# Side-chain requirements of a nanobody designed against a bacteriocin immunity protein

The target is a bacteriocin immunity protein from Lactobacillaceae, or possibly one domain of it. Such proteins protect bacteria from their own antimicrobial peptides.

Target sequence: MSTQSQITQTQVLDAISRAALMLERQDAAQSGLQLLLNEFRRSLLQTSGQAATTVLYHGKIKSYLLQHPSNYPDSVAALSSLLDHFVAAQ

The site considered here comprises a helical stretch (Ser17, Arg18, Ala20, Leu21, Met22), the following loop (Leu23 to Gln26) and a further helical surface (Gln34, Asn38, Arg41, Arg42, Leu45, Gln46).

Starting nanobody sequence: QLQLVESGGGLVQAGGSMRLSCAASGFISNAVLGWHRQAPGKQRELVAKIYQGTAVYDDSVKGRFTISRDNTKNTVYLQMNSLKVEDTAVYYCAAERFENGDLKEYWGQGTQVTVSS

The predicted pose of the binder on its target:
Amino acid sequence: MSTQSQITQTQVLDAISRAALMLERQDAAQSGLQLLLNEFRRSLLQTSGQAATTVLYHGKIKSYLLQHPSNYPDSVAALSSLLDHFVAAQ
Amino acid sequence: QLQLVESGGGLVQAGGSMRLSCAASGFISNAVLGWHRQAPGKQRELVAKIYQGTAVYDDSVKGRFTISRDNTKNTVYLQMNSLKVEDTAVYYCAAERFENGDLKEYWGQGTQVTVSS
Repeated sequence: MSTQSQITQTQVLDAISRAALMLERQDAAQSGLQLLLNEFRRSLLQTSGQAATTVLYHGKIKSYLLQHPSNYPDSVAALSSLLDHFVAAQ
Repeated sequence: QLQLVESGGGLVQAGGSMRLSCAASGFISNAVLGWHRQAPGKQRELVAKIYQGTAVYDDSVKGRFTISRDNTKNTVYLQMNSLKVEDTAVYYCAAERFENGDLKEYWGQGTQVTVSS
């Protein structure tokens, strides 16, 4: 069996916060992403099903980014990469 | 409740340097800290912001301004080099953080920076 790095809920919450807090609020695409990320953060704090919630929002975020191109800060790509690794390990 | 107080503004010649400071009344390690400015007759605009070790700058100041912070002193700084007349504005310190699931903003009262030719 192969071993994999485990991504913690704390790491996911921190990545969400870093991405959401660095968005440009006057940009329409980034404002919409901020609302989605706030929802993701709230859902993780309210659920015992954190892995399922993370998989769901990973899909929502990827779909959103494809539909709403913008000059997103690097923290958005970092979140997307972290979530890719999280989902791959499930 | 977080209070922010700016200092270090004043009059400076074009090409000169100036350092702004912003003292926070409490813990800032979990906040985005930033500087905004408002020139006469213009909308307030982001100058720079920093979260942990990551900083973002407006294109007009990139390479000339540096934002930094000292969490042990609850202070954020803006080092401004190669100042231009168009940098003349009131500069505001800002903090944003999540509090119990809500995003909260805090603003200082501002400090005037005047760049003369």

Both chains are numbered sequentially, without an antibody numbering scheme. Each effect reflects how a prediction model rates the interface, so structures and outcomes alike are computed, not measured. Every trial modifies the best design so far, called the reference, and is compared with it. The first reference is the starting nanobody, which cannot be placed on the target with confidence. Below, residues belong to the binder unless assigned to the target.

## 1. Lys49, Tyr51 and Gln52

With tryptophan in place of both Lys49 and Tyr51, and tyrosine in place of Gln52, the design ranks lower. CDR2, the second of the three binding loops, gains aromatic bulk and loses a positive charge. Neither design has a reliable placement, so contacts cannot explain the decline, and no single substitution can be blamed.

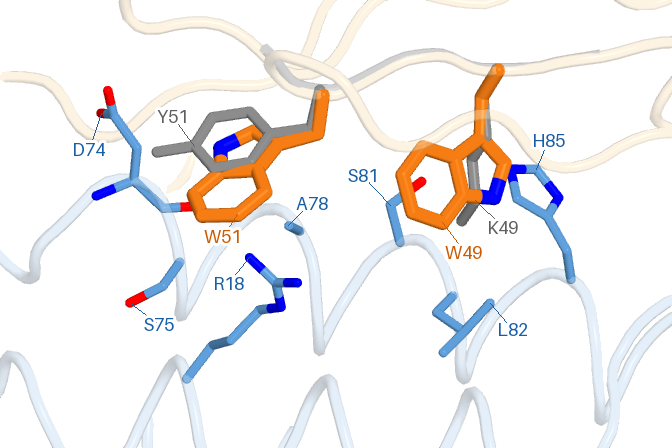
Tryptophan in place of Lys49 and Tyr51, with the old binder laid onto the new pose, showing old side chains in gray, new ones in orange and target residues, including Arg18, Leu82 and His85, in blue. In every panel, a dashed line is a polar contact in that particular model; a bond that most other predictions lack is treated as absent in the text.

## 2. Val56

Lysine in place of Val56 leaves computed binding about the same. A short, branched CDR2 side chain becomes long and positively charged, but the nanobody's position remains uncertain. The substitution is not kept.

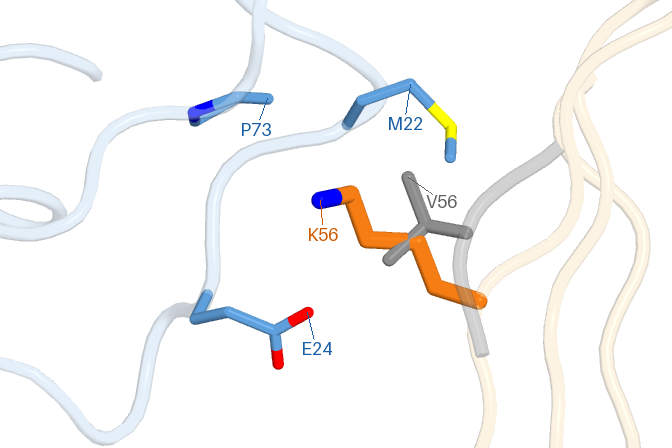
Lysine in place of Val56, with target Met22, Glu24 and Pro73.

## 3. Gly101

Tryptophan in place of Gly101 makes no appreciable difference to the ranking. Adding the largest side chain to this CDR3 position does not produce a well-defined complex, and the reference stands.

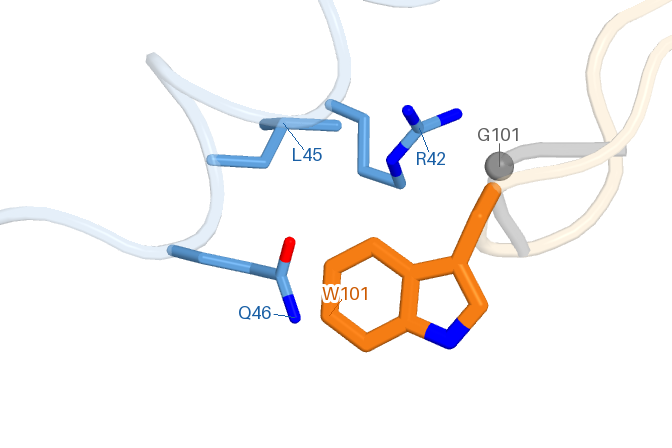
Tryptophan in place of Gly101, with target Arg42, Leu45 and Gln46.

## 4. Val56, Leu103 and Glu105

A variant with tryptophan in place of Val56, glutamate in place of Leu103 and tryptophan in place of Glu105 is expected to be a weaker binder. It adds two large rings and relocates a negative charge within CDR3. There are no trustworthy contacts to show which change matters.

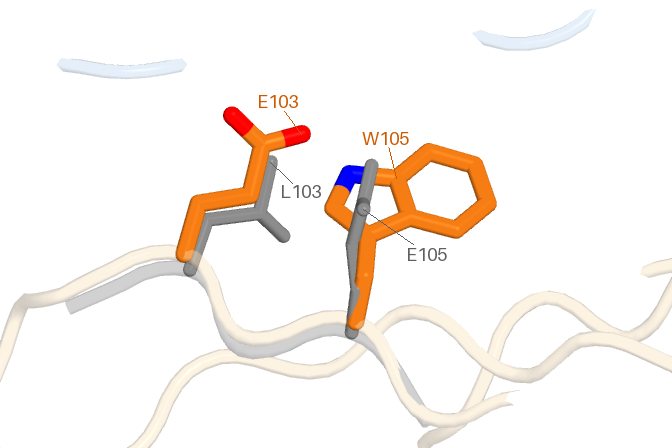
Glutamate in place of Leu103 and tryptophan in place of Glu105, with the old binder laid onto the new pose and no target residue near enough to draw.

## 5. Lys49

Tryptophan in place of Lys49, now alone, is predicted to destabilize the complex. This part of trial 1 is therefore unfavorable by itself. Either the lost charge or the added bulk could be responsible, but the docking is too uncertain to tell.

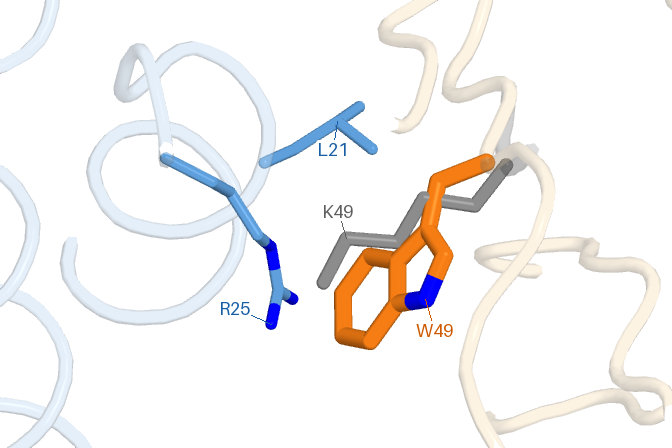
Tryptophan in place of Lys49, with target Leu21 and Arg25 and the old binder superposed on the new pose.

## 6. Phe98

With asparagine in place of Phe98, computed binding goes down. A small polar amide offers much less hydrophobic surface than a phenyl ring, which may be the cost to CDR3, although neither design supplies dependable contacts to support this.

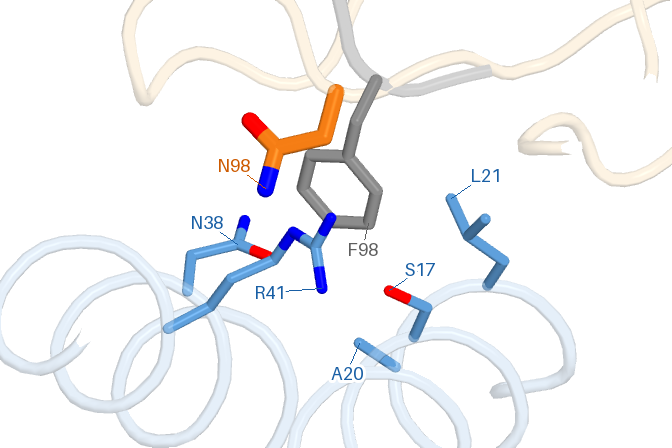
Asparagine in place of Phe98, with target Ser17, Ala20, Leu21, Asn38 and Arg41.

## 7. Glu96

Glutamine in place of Glu96 ranks about level with the reference. It removes a negative charge from CDR3 while preserving size and polarity. Neutralizing this position is not enough to settle the nanobody on the target, and the change is set aside.

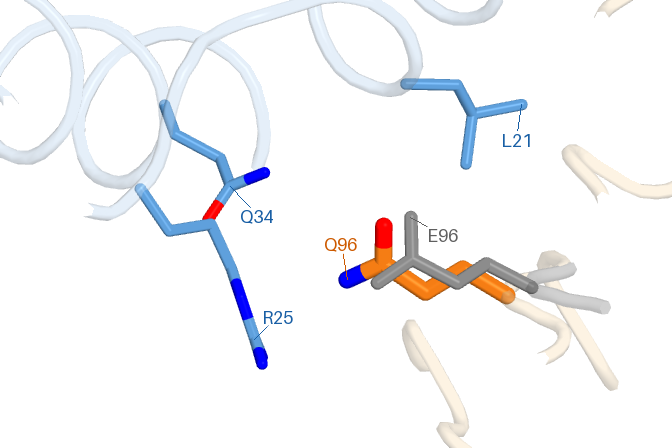
Glutamine in place of Glu96, with target Leu21, Arg25 and Gln34.

## 8. Val32, Lys49 and Thr54

Threonine in place of Val32, phenylalanine in place of Lys49 and aspartate in place of Thr54 together rank lower. The result agrees with the earlier aromatic replacements of Lys49. However, CDR1 also becomes more polar and CDR2 gains an acid, and the unresolved placement leaves the cause open.

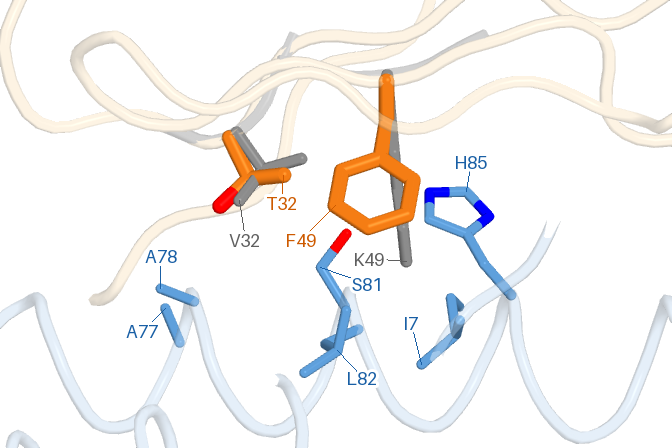
Phenylalanine in place of Lys49 and threonine in place of Val32, with target Ile7, Ala78, Leu82 and His85 and the old binder laid onto the new pose.

## 9. Val32

Phenylalanine in place of Val32 is expected to give a weaker binder. Both side chains are hydrophobic, so size or shape is a plausible difficulty, though there is no reliable structure in which to check. The starting nanobody remains the reference.

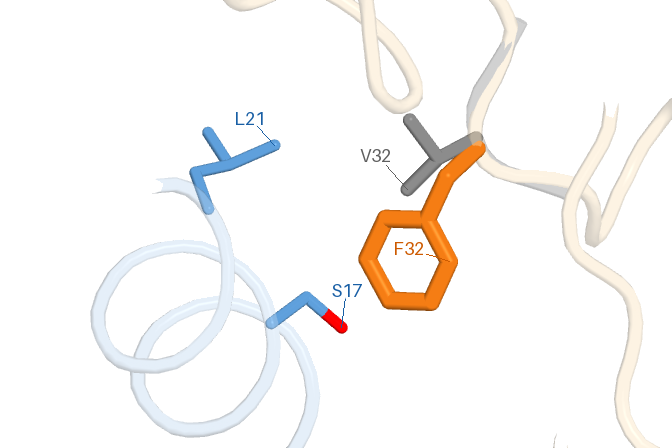
Phenylalanine in place of Val32, with target Ser17 and Leu21 and the old binder superposed on the new pose.

## 10. Val56, Glu96 and Asn100

With lysine in place of Val56, leucine in place of Glu96 and glycine in place of Asn100, computed binding goes up. The nanobody now adopts a confidently predicted position. Lys56 lies against target Glu24 and forms a salt bridge with it, Leu96 makes hydrophobic contact with target Leu21, and the Gly100 backbone hydrogen-bonds to target Arg41.

Glycine's flexibility may help CDR3 present its backbone to the arginine. Neither Lys56 alone nor neutralizing position 96 suffices in the earlier trials, so the gain may come from the leucine, the glycine or a cooperative effect. All three substitutions enter the new reference.

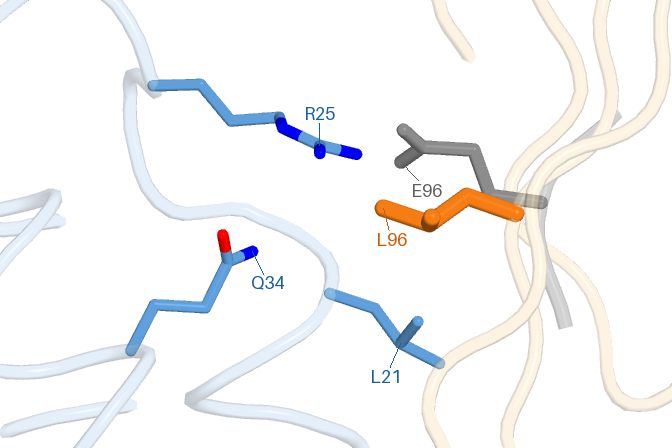
Leucine in place of Glu96, with target Leu21, Arg25 and Gln34.

## 11. Lys49, Phe98 and Gly101

Asparagine in place of Lys49, leucine in place of Phe98 and glutamate in place of Gly101 are predicted to destabilize the complex severely. In the reference, Lys49 forms a salt bridge with target Glu24, rests against target Met22 and hydrogen-bonds to the target backbone at Met22 and Leu23. Phe98 sits among target Ser17, Ala20, Leu21, Asn38 and Arg41, whereas Gly101 makes only marginal contact.

The variant no longer has a definite placement. Disturbing two well-connected residues at once is a likely reason, but the individual contributions cannot be separated.

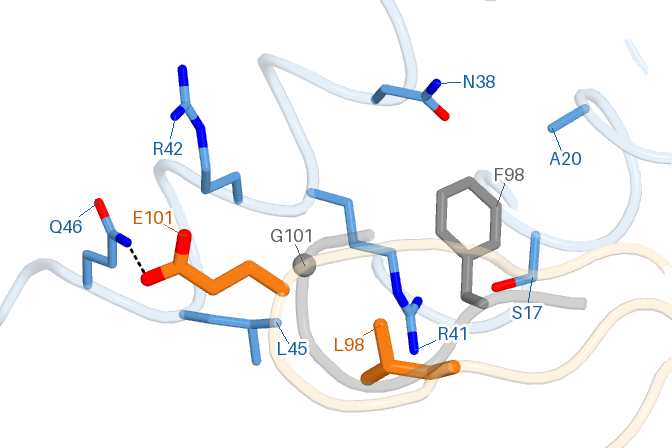
Leucine in place of Phe98 and glutamate in place of Gly101, with target Ser17, Ala20, Arg41, Arg42 and Leu45.

## 12. Gly101

Leucine in place of Gly101 is expected to make a stronger binder. Glycine only grazes target Asn38, Arg42 and Leu45, while leucine settles against target Arg42, Leu45 and Gln46. It probably helps by covering the target leucine and the hydrocarbon portions of its polar neighbors.

Tryptophan brings no such gain in trial 3, but that nanobody lacks a settled position, so the two results are not directly comparable. Leu101 is carried forward.

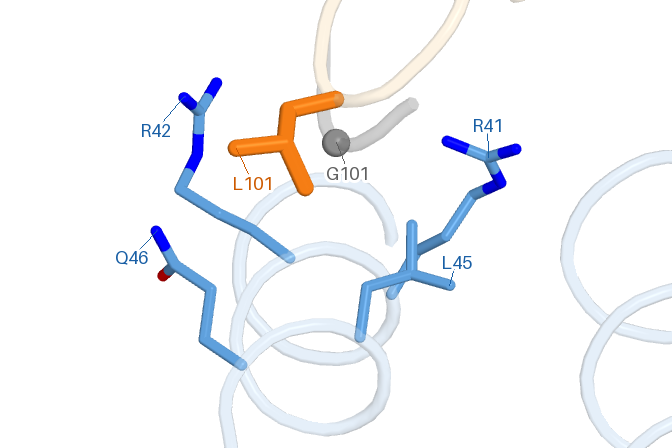
Leucine in place of Gly101, with target Arg41, Arg42, Leu45 and Gln46.

## 13. Asn30

With isoleucine in place of Asn30, computed binding is essentially unchanged. Both residues merely brush target Leu21. This CDR1 position seems too peripheral for extra hydrophobicity to count, and Asn30 stays.

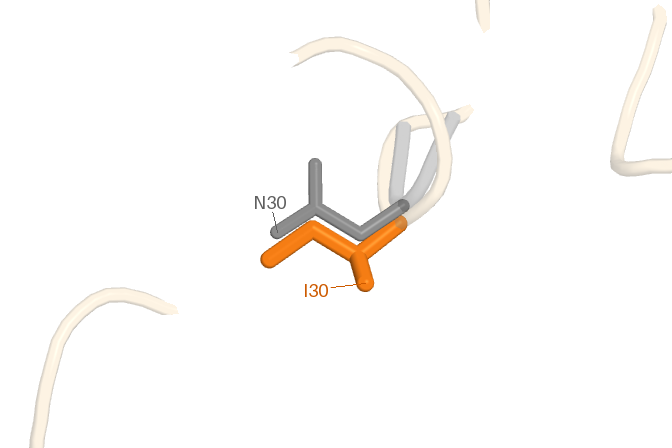
Isoleucine in place of Asn30, with no target residue close enough to be shown.

## 14. Leu101

Glutamate in place of Leu101 ranks about the same as the reference. It preserves the contacts with target Arg42, Leu45 and Gln46 and adds a hydrogen bond to that glutamine. The patch appears to accept either medium-sized side chain, perhaps because the polar interaction offsets the cost of partly burying a charge. The reference keeps leucine.

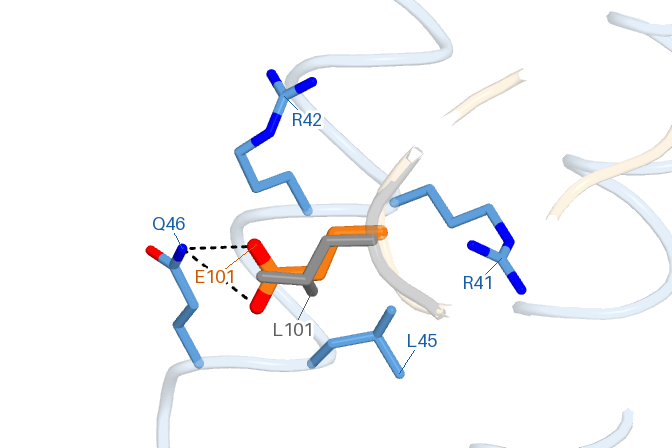
Glutamate in place of Leu101, with target Arg41, Arg42, Leu45 and Gln46.

## 15. Tyr51, Leu101 and Leu103

With arginine in place of Tyr51, isoleucine in place of Leu101 and lysine in place of Leu103, the design ranks far lower. In the reference, Tyr51 lies across target Arg18, Leu21 and Met22, Leu101 covers the patch around target Leu45, and Leu103 skims target Leu21, Arg25, Gln34 and Asn38.

The variant cannot be docked reliably. It removes an aromatic ring, alters the branching at position 101 and introduces two positive charges near target arginines. Lost packing and electrostatic repulsion are both plausible, but neither is isolated.

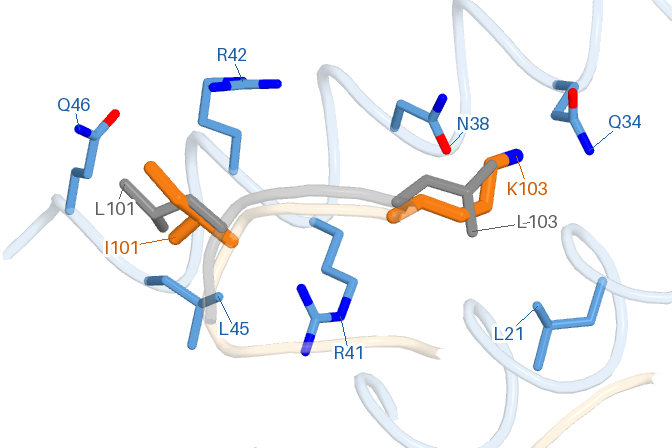
Isoleucine in place of Leu101 and lysine in place of Leu103, with target Leu21, Gln34, Asn38, Arg42 and Leu45 and the variant laid onto the earlier design's pose.

## 16. Phe98

Methionine in place of Phe98 sends computed binding sharply down. The reference ring nestles against target Ser17, Ala20, Leu21 and Arg41, spanning both helical parts of the site, and without it the whole placement becomes uncertain. Methionine is hydrophobic but slender and flexible. Together with the asparagine result in trial 6, this suggests that the position needs the broad, rigid shape of the ring.

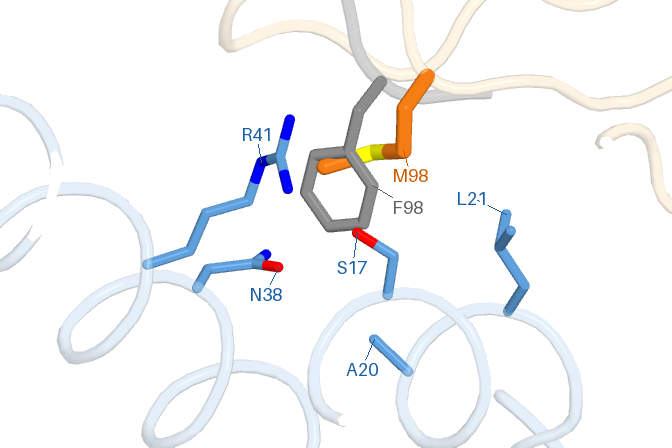
Methionine in place of Phe98, with target Ser17, Ala20, Leu21, Asn38 and Arg41.

## 17. Val32

Alanine in place of Val32 is predicted to stabilize the complex greatly. Valine contacts target Leu21 and Met22, while alanine reaches only the former, and the new contacts appear elsewhere. Framework Leu46 now meets target Glu24, and Lys56 gains a hydrogen bond to the backbone of target Met22. One Lys49 hydrogen bond shifts along the target backbone from Met22 to Leu21.

The smaller side chain probably lets the surrounding residues seat more closely, which is consistent with the unfavorable phenylalanine in trial 9. Ala32 joins the reference.

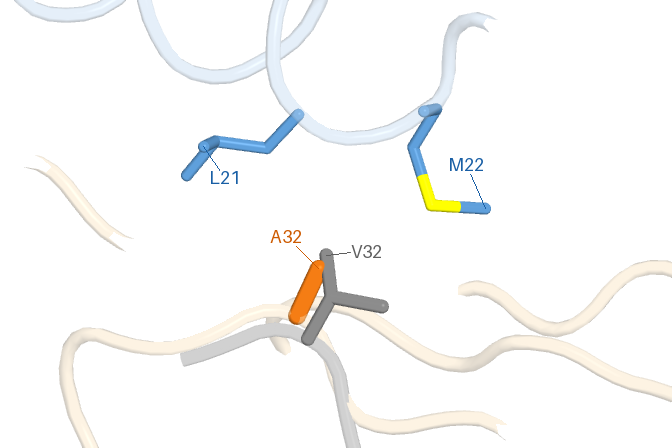
Alanine in place of Val32, with target Leu21 and Met22.

## 18. Lys49

With phenylalanine in place of Lys49, the nanobody is expected to be a weaker binder. The ring maintains contact with target Met22 but cannot reproduce the salt bridge to target Glu24 or the hydrogen bonds to the backbone of target Leu21 and Leu23. Leu46 and Lys56 also lose their packing against target Glu24, and Lys56 loses its hydrogen bond to the target backbone.

New contacts, from Thr54 to target Met22 and from Leu96 to target Arg25, apparently do not compensate. The lysine's amino group seems to be the valuable feature, in keeping with the lower ranking of every variant that replaces it. Lys49 is retained.

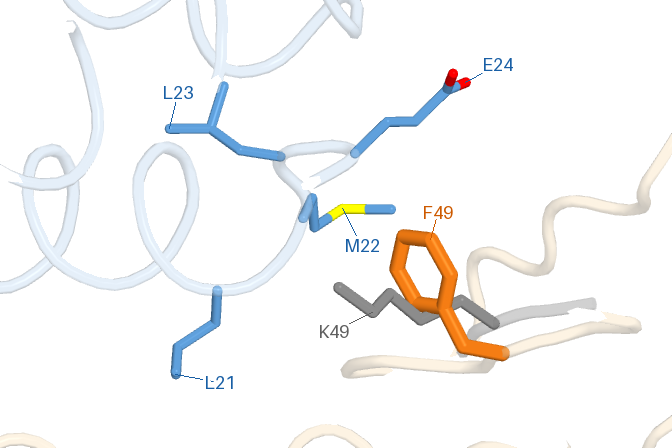
Phenylalanine in place of Lys49, with target Leu21, Met22, Leu23 and Glu24.

## The resulting design and what the predictions favor

The best design is that of trial 17, which ranks far higher than the start and has a confidently predicted interface. It carries alanine in place of Val32, lysine in place of Val56, leucine in place of Glu96, glycine in place of Asn100 and leucine in place of Gly101.

Final sequence: QLQLVESGGGLVQAGGSMRLSCAASGFISNAALGWHRQAPGKQRELVAKIYQGTAKYDDSVKGRFTISRDNTKNTVYLQMNSLKVEDTAVYYCAALRFEGLDLKEYWGQGTQVTVSS

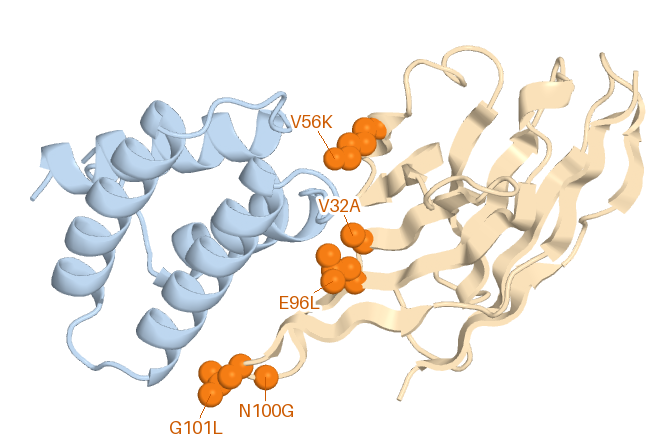
The whole final complex, with the target in pale blue, the binder in pale orange and side chains that differ from the start as orange spheres.

The predictions favor a closely fitted hydrophobic center around target Leu21 and Met22, formed by Ala32, Tyr51, Leu96 and Phe98. Single substitutions most clearly support a small side chain at position 32 and the phenyl ring at 98. Beside this center, Lys49 and Lys56 pair with target Glu24 and donate hydrogen bonds to the nearby target backbone.

On the other helical surface, the Gly100 backbone engages target Arg41, and a medium-sized residue at 101 covers target Arg42, Leu45 and Gln46, with leucine and glutamate serving about equally. The benefit of Lys56, Leu96 and Gly100 is seen only as a group. The modelled interface also gives target arginines polar partners, none tested alone: Gln52 hydrogen-bonds to target Arg18, while Asp102 and Glu105 form salt bridges with target Arg42 and Arg25, respectively.

The predictions disfavor bulk at position 32, an aromatic residue in place of Lys49, and a flexible or small polar residue in place of Phe98. More tentatively, they argue against positive charges at positions 51 and 103, close to the target's arginines.